Reading a nanobody interface on a TfoX domain

The target, a TfoX C-terminal domain-containing protein from Gimesia: MAADALQDSIPIEKLRNLGPKSAHWLQQVGIRTCGDLKQTGAVAAYLLVKQQQTRCSLNLLYALQGALTGVHWNQLTEKTRQQLRAEARSE

The starting binder, a nanobody of 115 residues: QVQLQESGGGLVQAGGSLRLSCAASGSSVSTAVSTWYRQAPGKQREWVATMNLNGRLAYASSVEGRFTLSRDNAKNTVYLQMNSLKPEDTAVYYCNLFSKYKSYWGQGTQVTVSS

The two are predicted to dock like this:
């Protein structure tokens, strides 16, 4: 049931890797649930948040990718992290 | 080339209404994240409202219940309906579109609410 892979209705603050601060930032860009995050994508969500919160760091990008794939952010491979960083910079 | 043209600002008495428009060219509003921000003199830019890709709306607590964000795809325009305006809403309002990892800004439109 887990939804399957992550049920679209799950509130963003209940996803792995995301706490109250990151959830608050995501809500300000219209991302309240897992479904919203899936449709937006980790890189786009990070860029939208960073547009408003210039102090947000790449840790948010990794946290978002991990949340979408069900993986703790510190278990992302360096290859994956490099791909995410490259995509976030390719504007 | 993406261009945004805001309009609809002006002077209004407290309690009144205004409708801001953000007309886009070069990119479709239906596939972008649309956001309104505002900035009063001497203050930092403040988030007002966002329409995400799936149409989900979010509002700052200071405007929720009074402002309504909407979109007209045929006119490629995003609207911010502002009701029950207060002097504290006085600011330059900016439209932002985010599409394909790029952010585009309008020039801003002044809203002044007199008491």
């Amino acid at each position: 049931m887990a939804a399957d892979a992550l049920q679209d209705s799950i509130p963003i603050e209940k996803l792995r890797n995301l706490g109250p601060k990151s959830a608050h930032w995501l809500q300000q860009v219209g991302i309240r649930t897992c479904g919203d995050l899936k449709q937006t994508g980790a890189v786009a969500a990070y860029l939208l948040v960073k547009q408003q919160q210039t102090r947000c760091s790449l840790n948010l990008l990794y946290a978002l990718q991990g949340a979408l794939t069900g993986v703790h952010w510190n278990q992302l491979t360096e290859k994956t992290r490099q791909q995410l960083r490259a995509e976030a910079r390719s504007e | 080339q993406v261009q945004l043209q805001e309009s609809g600002g002006g002077l209004v008495q407290a309690g009144g209404s205004l409708r801001l428009s953000c007309a886009a060219s070069g990119s479709s509003v239906s596939t972008a994240v649309s956001t309104w921000y505002r900035q009063a003199p001497g203050k930092q830019r403040e988030w007002v409202a966002t329409m995400n890709l799936n149409g989900r709306l979010a509002y700052a607590s200071s405007v929720e219940g009074r402002f309504t964000l909407s979109r007209d795809n045929a006119k490629n325009t995003v609207y911010l309906q502002m009701n029950s305006l207060k002097p504290e809403d006085t600011a330059v309002y900016y439209c932002n579109l985010f599409s394909k990892y790029k952010s585009y800004w309008g020039q801003g439109t002044q809203v002044t609410v007199s008491s």

The site is mostly helical. The target offers a hydrophobic patch at Val43, Ala44, Leu47 and Leu48, with Gln51, Gln52, Glu87 and Glu91 nearby, and a more polar stretch from Gln28 to Thr40 that includes Arg32 and Asp36. Numbering is sequential along each chain, with no antibody scheme. Every structure and outcome here is computed, and none comes from an assay. Each mutant is made from the template, meaning the best design so far, and compared with it.

Q: The binder's Ser103, in CDR3, hydrogen-bonds to the target's Gln51. True or false: S103T would boost predicted affinity.

A: False; predicted affinity goes down. Threonine keeps the hydrogen bond, so the contacts do not explain the loss.

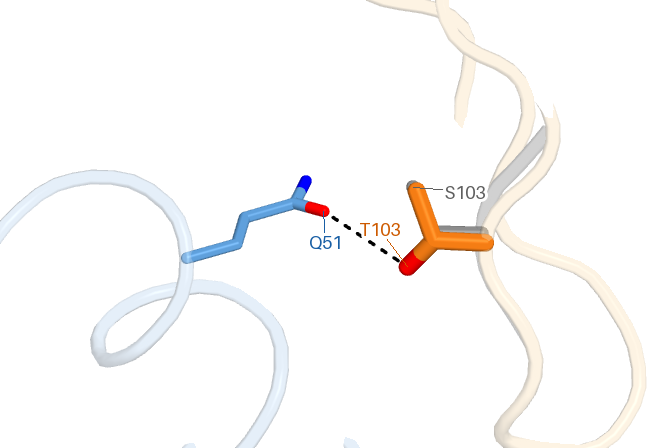
S103T beside target Gln51, with the old side chain gray, the new one orange and target residues blue. Only one of the repeated predictions is pictured each time, with dashes for its possible hydrogen bonds; some don't hold up in repeat predictions, and the text doesn't count them.

Q: In CDR2, Arg56 forms a salt bridge with target Asp36 and packs on Arg32. In CDR3, Phe98 rests on target Ala44, Leu47 and Leu48, and Lys102 on Glu91. With R56K, F98L and K102R, would modelled binding remain the same?

A: No, it would decrease. Lys56 keeps the salt bridge but leaves target Arg32, Leu98 keeps the same partners, and Arg102 only grazes Ser90 and Glu91. No single edit can be blamed.

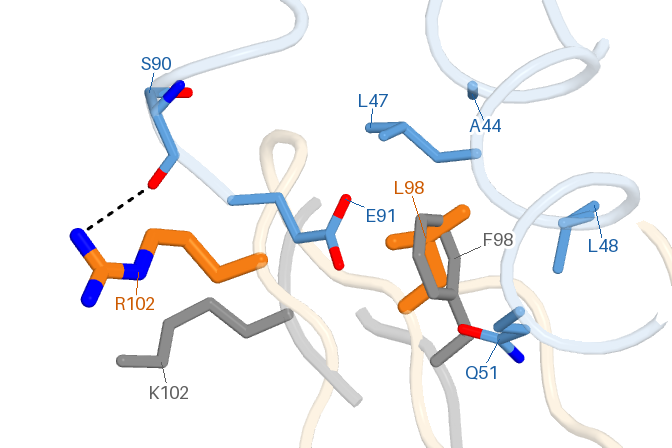
F98L and K102R near target Ala44, Leu47, Leu48, Ser90 and Glu91.

Q: Phe98 sits on the target's hydrophobic patch. How does F98W look for predicted binding?

A: Very poor; it deteriorates sharply, and no reliable pose emerges. The larger indole ring probably does not fit there.

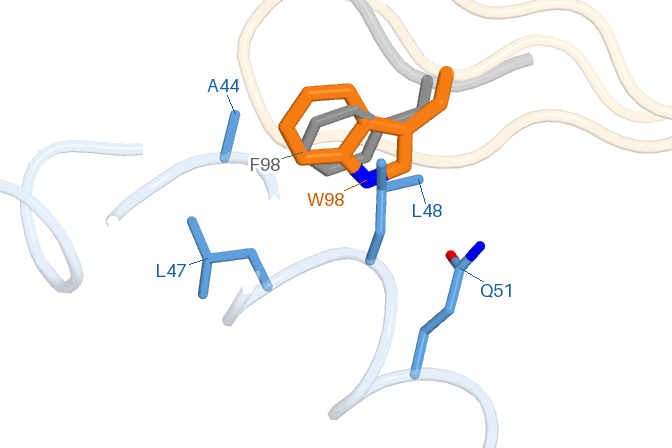
F98W against target Ala44, Leu47, Leu48 and Gln51.

Q: Arg56 pairs with target Asp36 but lies close to the like-charged Arg32. Can R56S out-bind the template in the model?

A: No, it falls short. Serine hydrogen-bonds to Asp36, giving up the salt bridge and the packing. These seem to be worth more than relief from charge repulsion.

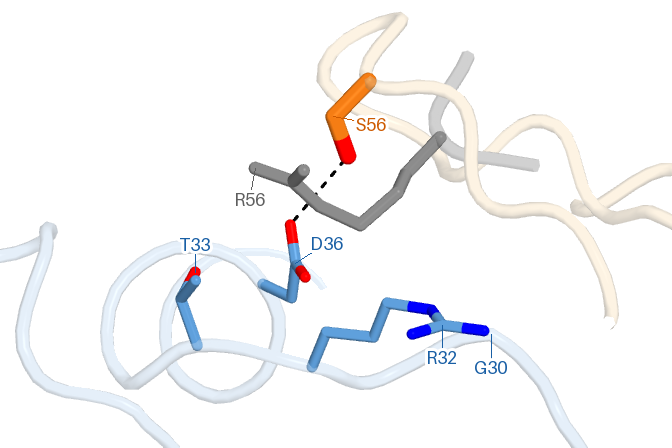
R56S among target Gly30, Arg32, Thr33 and Asp36.

Q: Asn52, in CDR2, hydrogen-bonds to target Thr40 and the backbone of Val29 and Gly30, while Phe98 covers the hydrophobic patch. Would dropping the N52K, F98L mutant mean missing a better predicted binder?

A: No, drop it; predicted binding declines steeply, with no trustworthy pose. A long, charged lysine may not fit where a compact amide did, though the edits are not separated.

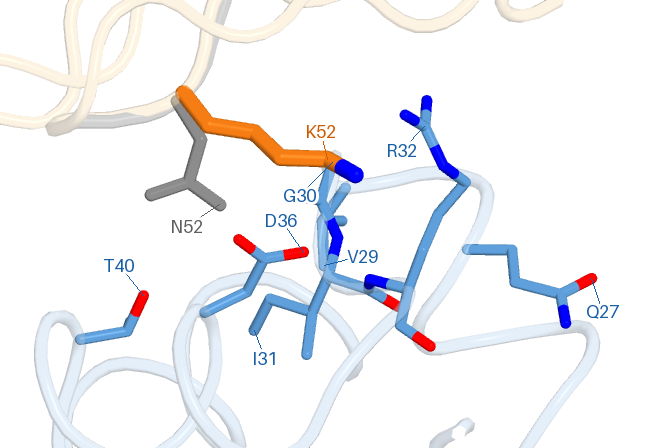
N52K laid onto the template's pose, near target Val29, Gly30 and Thr40.

Q: The backbone of Leu57, in CDR2, hydrogen-bonds to target Arg32. Tyr101, in CDR3, packs on target Val43, Ala44, Leu47 and Glu87 and hydrogen-bonds to the last, while Ser103 bonds to Gln51. Do L57V, Y101D and S103V together impair modelled binding?

A: Yes, severely, and the model cannot place the binder with confidence. Aspartate would bring negative charge to a hydrophobic surface beside Glu87, and valine has no hydroxyl for Gln51. Either could contribute.

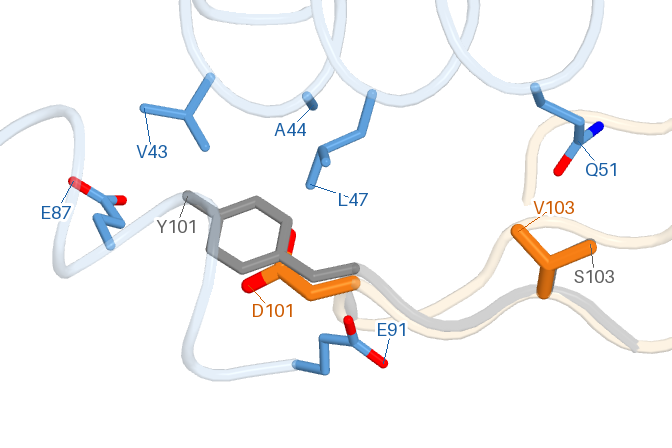
Y101D and S103V laid onto the template's pose, near target Val43, Leu47, Gln51 and Glu87.

Q: Leu53, in CDR2, packs on target Gln39. True or false: L53Y would raise predicted affinity.

A: True, predicted affinity goes up, and this mutant becomes the template. Tyr53 packs on target Thr40 instead, and the binder's Arg56 gains contact with Gly30. The broad ring probably covers this helix surface better.

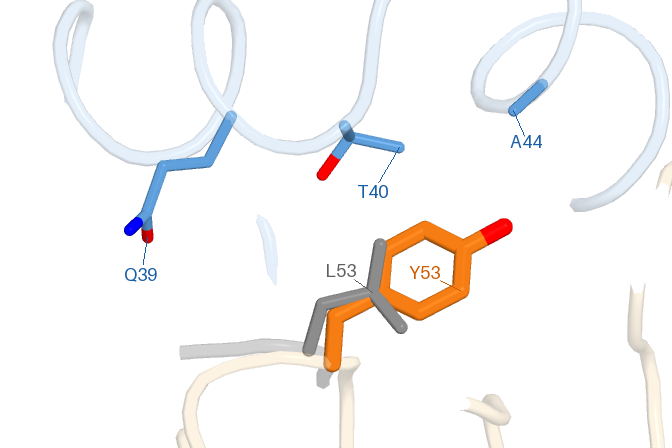
L53Y beside target Gln39, Thr40 and Ala44.

Q: Ser103 still hydrogen-bonds to target Gln51. If S103G were the only difference from the template, would computed binding remain the same?

A: No, it would decrease greatly. Glycine hardly reaches Gln51, and the binder's Asn52 loses its bonds to target Val29 and Thr40. Removing the hydroxyl and loosening the backbone may unsettle this pose.

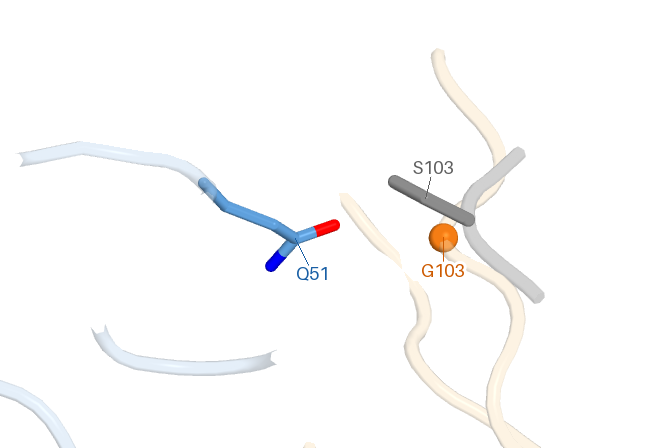
S103G beside target Gln51.

Q: Arg56 now packs on target Gly30, Arg32 and Asp36, keeping its salt bridge, and Ser103 bonds to Gln51. How does R56K with S103G look for predicted binding?

A: Very poor; it falls a long way. Lys56 holds only Asp36, and Gly103 lacks the Gln51 bond. S103G alone was enough for a large loss.

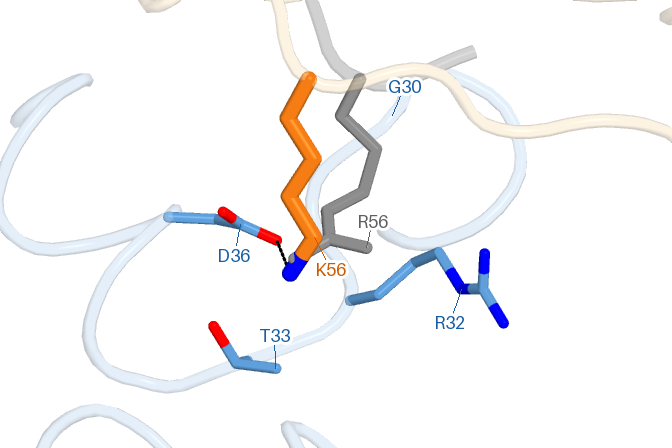
R56K among target Gly30, Arg32, Thr33 and Asp36.

Q: Take those same Arg56 contacts. Can R56K alone out-bind the template in the model?

A: No, it falls short. The salt bridge to target Asp36 survives, but the packing disappears. Charge is apparently only part of the job, since arginine's flat guanidinium also offers surface that lysine lacks.

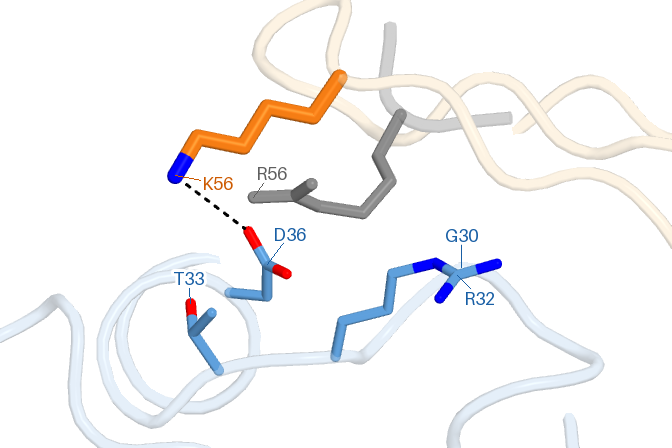
R56K alone, with target Gly30, Arg32, Thr33 and Asp36.

Q: Leu57 now just brushes target Arg32, while Phe98 and Tyr101 share the hydrophobic patch. Would skipping the L57G, F98L, Y101L mutant mean missing a better predicted binder?

A: No; predicted binding declines. Gly57 makes no lasting contact and Leu98 loses target Leu47. Leu101 keeps the packing partners, trading the hydrogen bond to Glu87 for one from its backbone to Ser90. Smaller side chains may cover the patch less fully, but the edits are confounded.

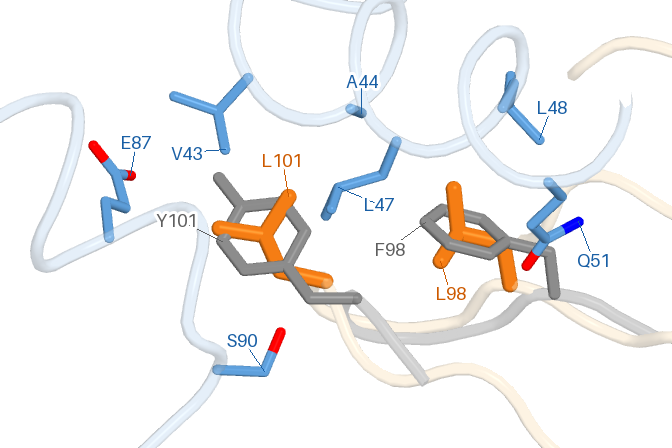
Y101L and F98L near target Val43, Ala44, Leu47, Leu48, Glu87 and Ser90.

Q: Phe98 packs on target Ala44, Leu47 and Leu48. Does F98L alone impair computed binding?

A: Yes, badly. Leucine touches the same residues, but hydrogen bonds rearrange elsewhere, and the binder's Tyr37 loses one to target Gln52. The ring may help seat this particular pose, although the local contacts do not explain so large a loss.

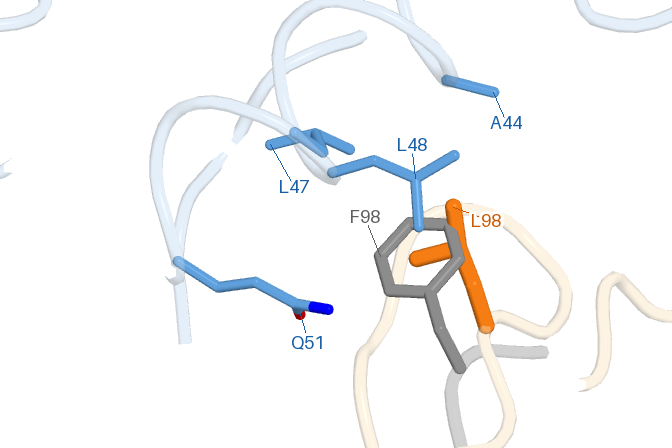
F98L against target Ala44, Leu47, Leu48 and Gln51.

Q: Ala58, in CDR2, packs on target Gln28. True or false: A58N would boost predicted affinity.

A: False; it goes down. Asn58 packs on target Gly30 and Arg32 without hydrogen-bonding, while the binder's Thr50 and Asn52 lose hydrogen bonds. In this pose the amide seems to displace its neighbors without finding a partner.

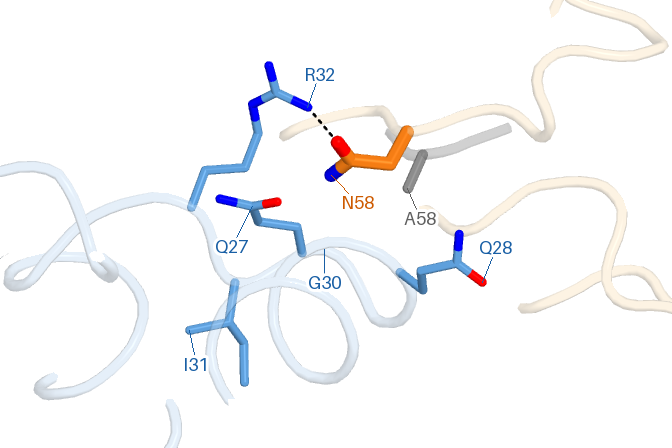
A58N near target Gln28, Gly30 and Arg32.

Q: Asn54, in CDR2, hydrogen-bonds to target Asp36 and Gln39. If N54Y were the only difference, would modelled binding remain the same?

A: No, it would drop sharply. Tyrosine packs on Gln39 without those bonds, and the binder's Asn52 lets go of target Val29 and Thr40. The ring may disturb the loop with nothing to compensate.

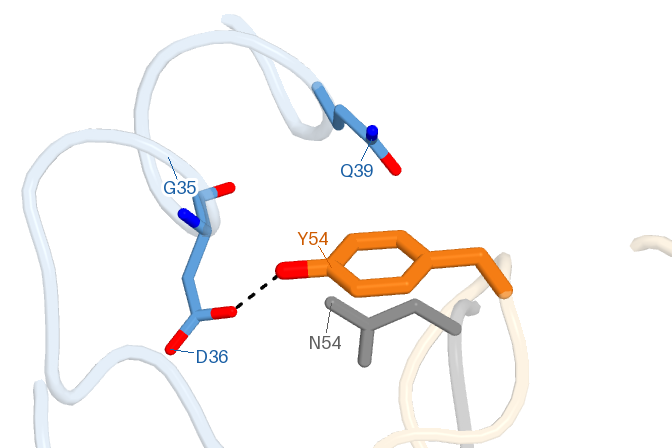
N54Y beside target Gly35, Asp36 and Gln39.

Q: Val33, in CDR1, packs on target Leu48, and Ser99, in CDR3, has no lasting target contact. How does V33I with S99V look for predicted binding?

A: Promising: it improves, and both edits enter the template. Ile33 only grazes target Thr40 and Leu48, and Val99 makes no stable contact. The pose shifts, however, bringing the binder's framework Trp47 onto target Val29, Gly30 and Arg32 and away from Gln52. The gain may come from this reseating, and neither edit can claim it alone.

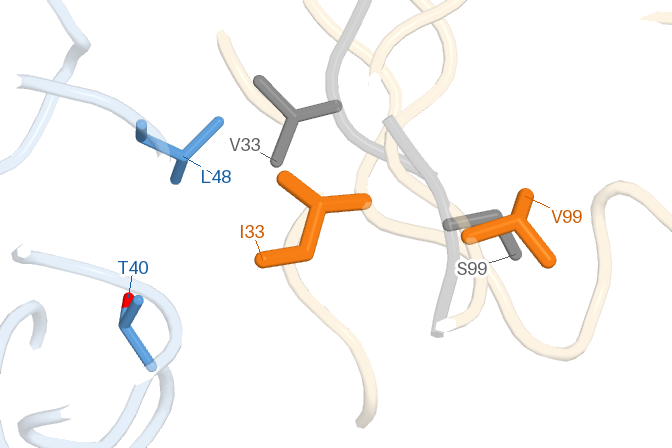
V33I and S99V, with target Thr40 and Leu48.

Q: In the shifted pose, Asn54 simply packs on target Gln39. Can N54Y out-bind this template in the model?

A: No, it falls far short. Tyr54 keeps that packing, but the binder's Asn52 loses its bond to target Thr40, and Arg56 its bond to Thr33. Again the cost seems to fall on the neighbors.

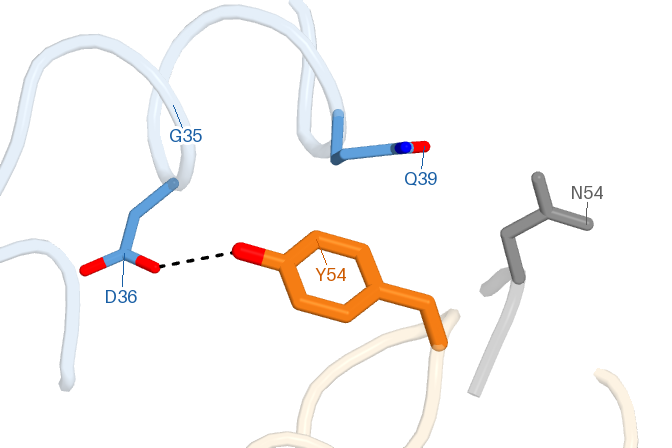
N54Y in the shifted pose, beside target Gly35, Asp36 and Gln39.

Q: Asn54 packs on target Gln39, Ala58 lightly touches Gly30 and Asp36, and Phe98 rests on Ala44, Leu47 and Leu48. Would dropping the N54Y, A58N, F98L mutant mean missing a better predicted binder?

A: Yes, keep it; it is predicted to bind better and becomes the template. Tyr54 stays on target Gln39, Leu98 keeps Ala44 and Leu48, and Asn58 hydrogen-bonds to Asp36 and the Gly30 backbone. The binder's Asn52 switches from target Thr40 to a bond with Gln39, and its framework Arg45 bonds to Gln52. Each edit lost when tried alone, though A58N and F98L were tried only before the shift. The new pose may let them fit together, so the credit belongs to the set.

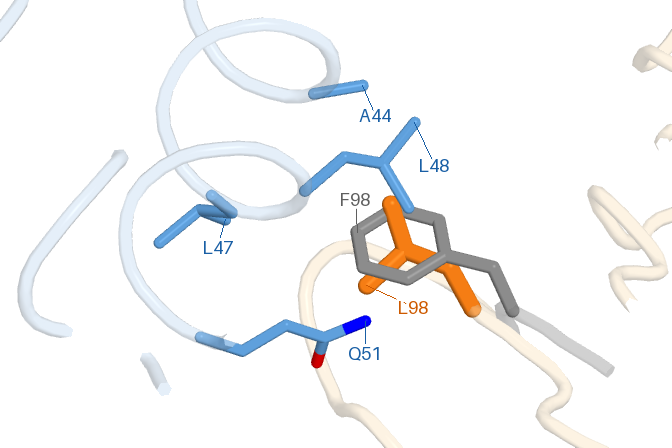
F98L of the triple mutant, against target Ala44, Leu47, Leu48 and Gln51.

Q: Tyr53 packs on target Thr40 and Ala44, Leu57 has no lasting contact, and Ser103 bonds to Gln51. Do Y53L, L57V and S103G together impair predicted binding?

A: No; it stays about level, and the template is retained. Leu53 and Val57 make no persistent contact, and Gly103 scarcely meets Gln51. The contacts do not explain the tie; perhaps this pose depends less on positions 53 and 103.

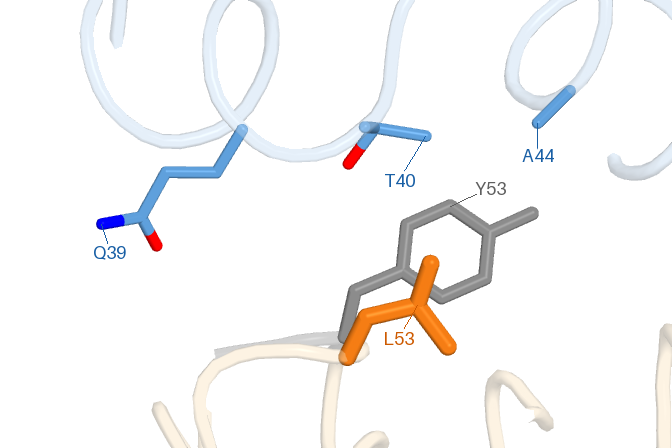
Y53L beside target Gln39, Thr40 and Ala44.

The best design overall carries V33I, L53Y, N54Y, A58N, F98L and S99V. It has a confidently modelled interface and is predicted to bind far better than the start.

Its sequence: QVQLQESGGGLVQAGGSLRLSCAASGSSVSTAISTWYRQAPGKQREWVATMNYYGRLNYASSVEGRFTLSRDNAKNTVYLQMNSLKPEDTAVYYCNLLVKYKSYWGQGTQVTVSS

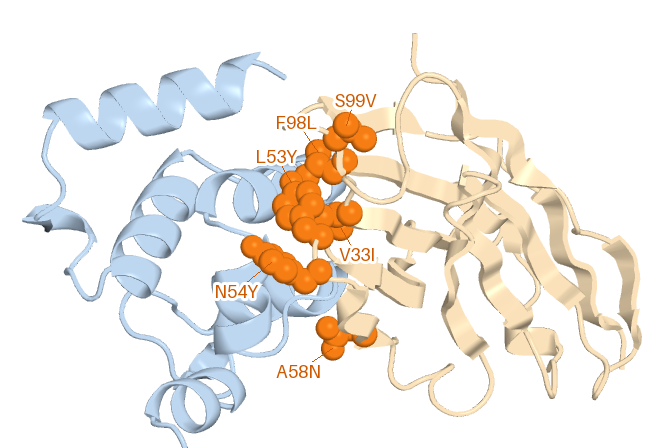
The final complex, with the target pale blue, the binder pale orange and side chains that differ from the start as orange spheres.

So what does this target want? On its hydrophobic patch, the predictions favor Tyr101 and a medium-sized hydrophobic residue at binder position 98: phenylalanine in the early pose, or leucine alongside Tyr54 and Asn58 after the shift that came with Ile33 and Val99. Along the target's polar stretch, they favor Arg56 for both charge and packing at Asp36, a compact amide at 52, Tyr53 over Thr40, and Asn58 where it can reach Gly30 and Asp36. The binder's Trp47 covers the neighboring target loop, while Asn96 and Ser103 hydrogen-bond to target Gln51.

The predictions argue against tryptophan at 98, lysine or serine at 56, threonine at 103, and tyrosine at 54 as a lone edit. Glycine at 103 was tolerated only in one late combination. Lysine at 52 and aspartate at 101 are suspect, though neither was tried alone. Above all, the predictions favor judging each side chain together with its pose and its neighbors, because an edit that loses alone can belong to a combination that wins.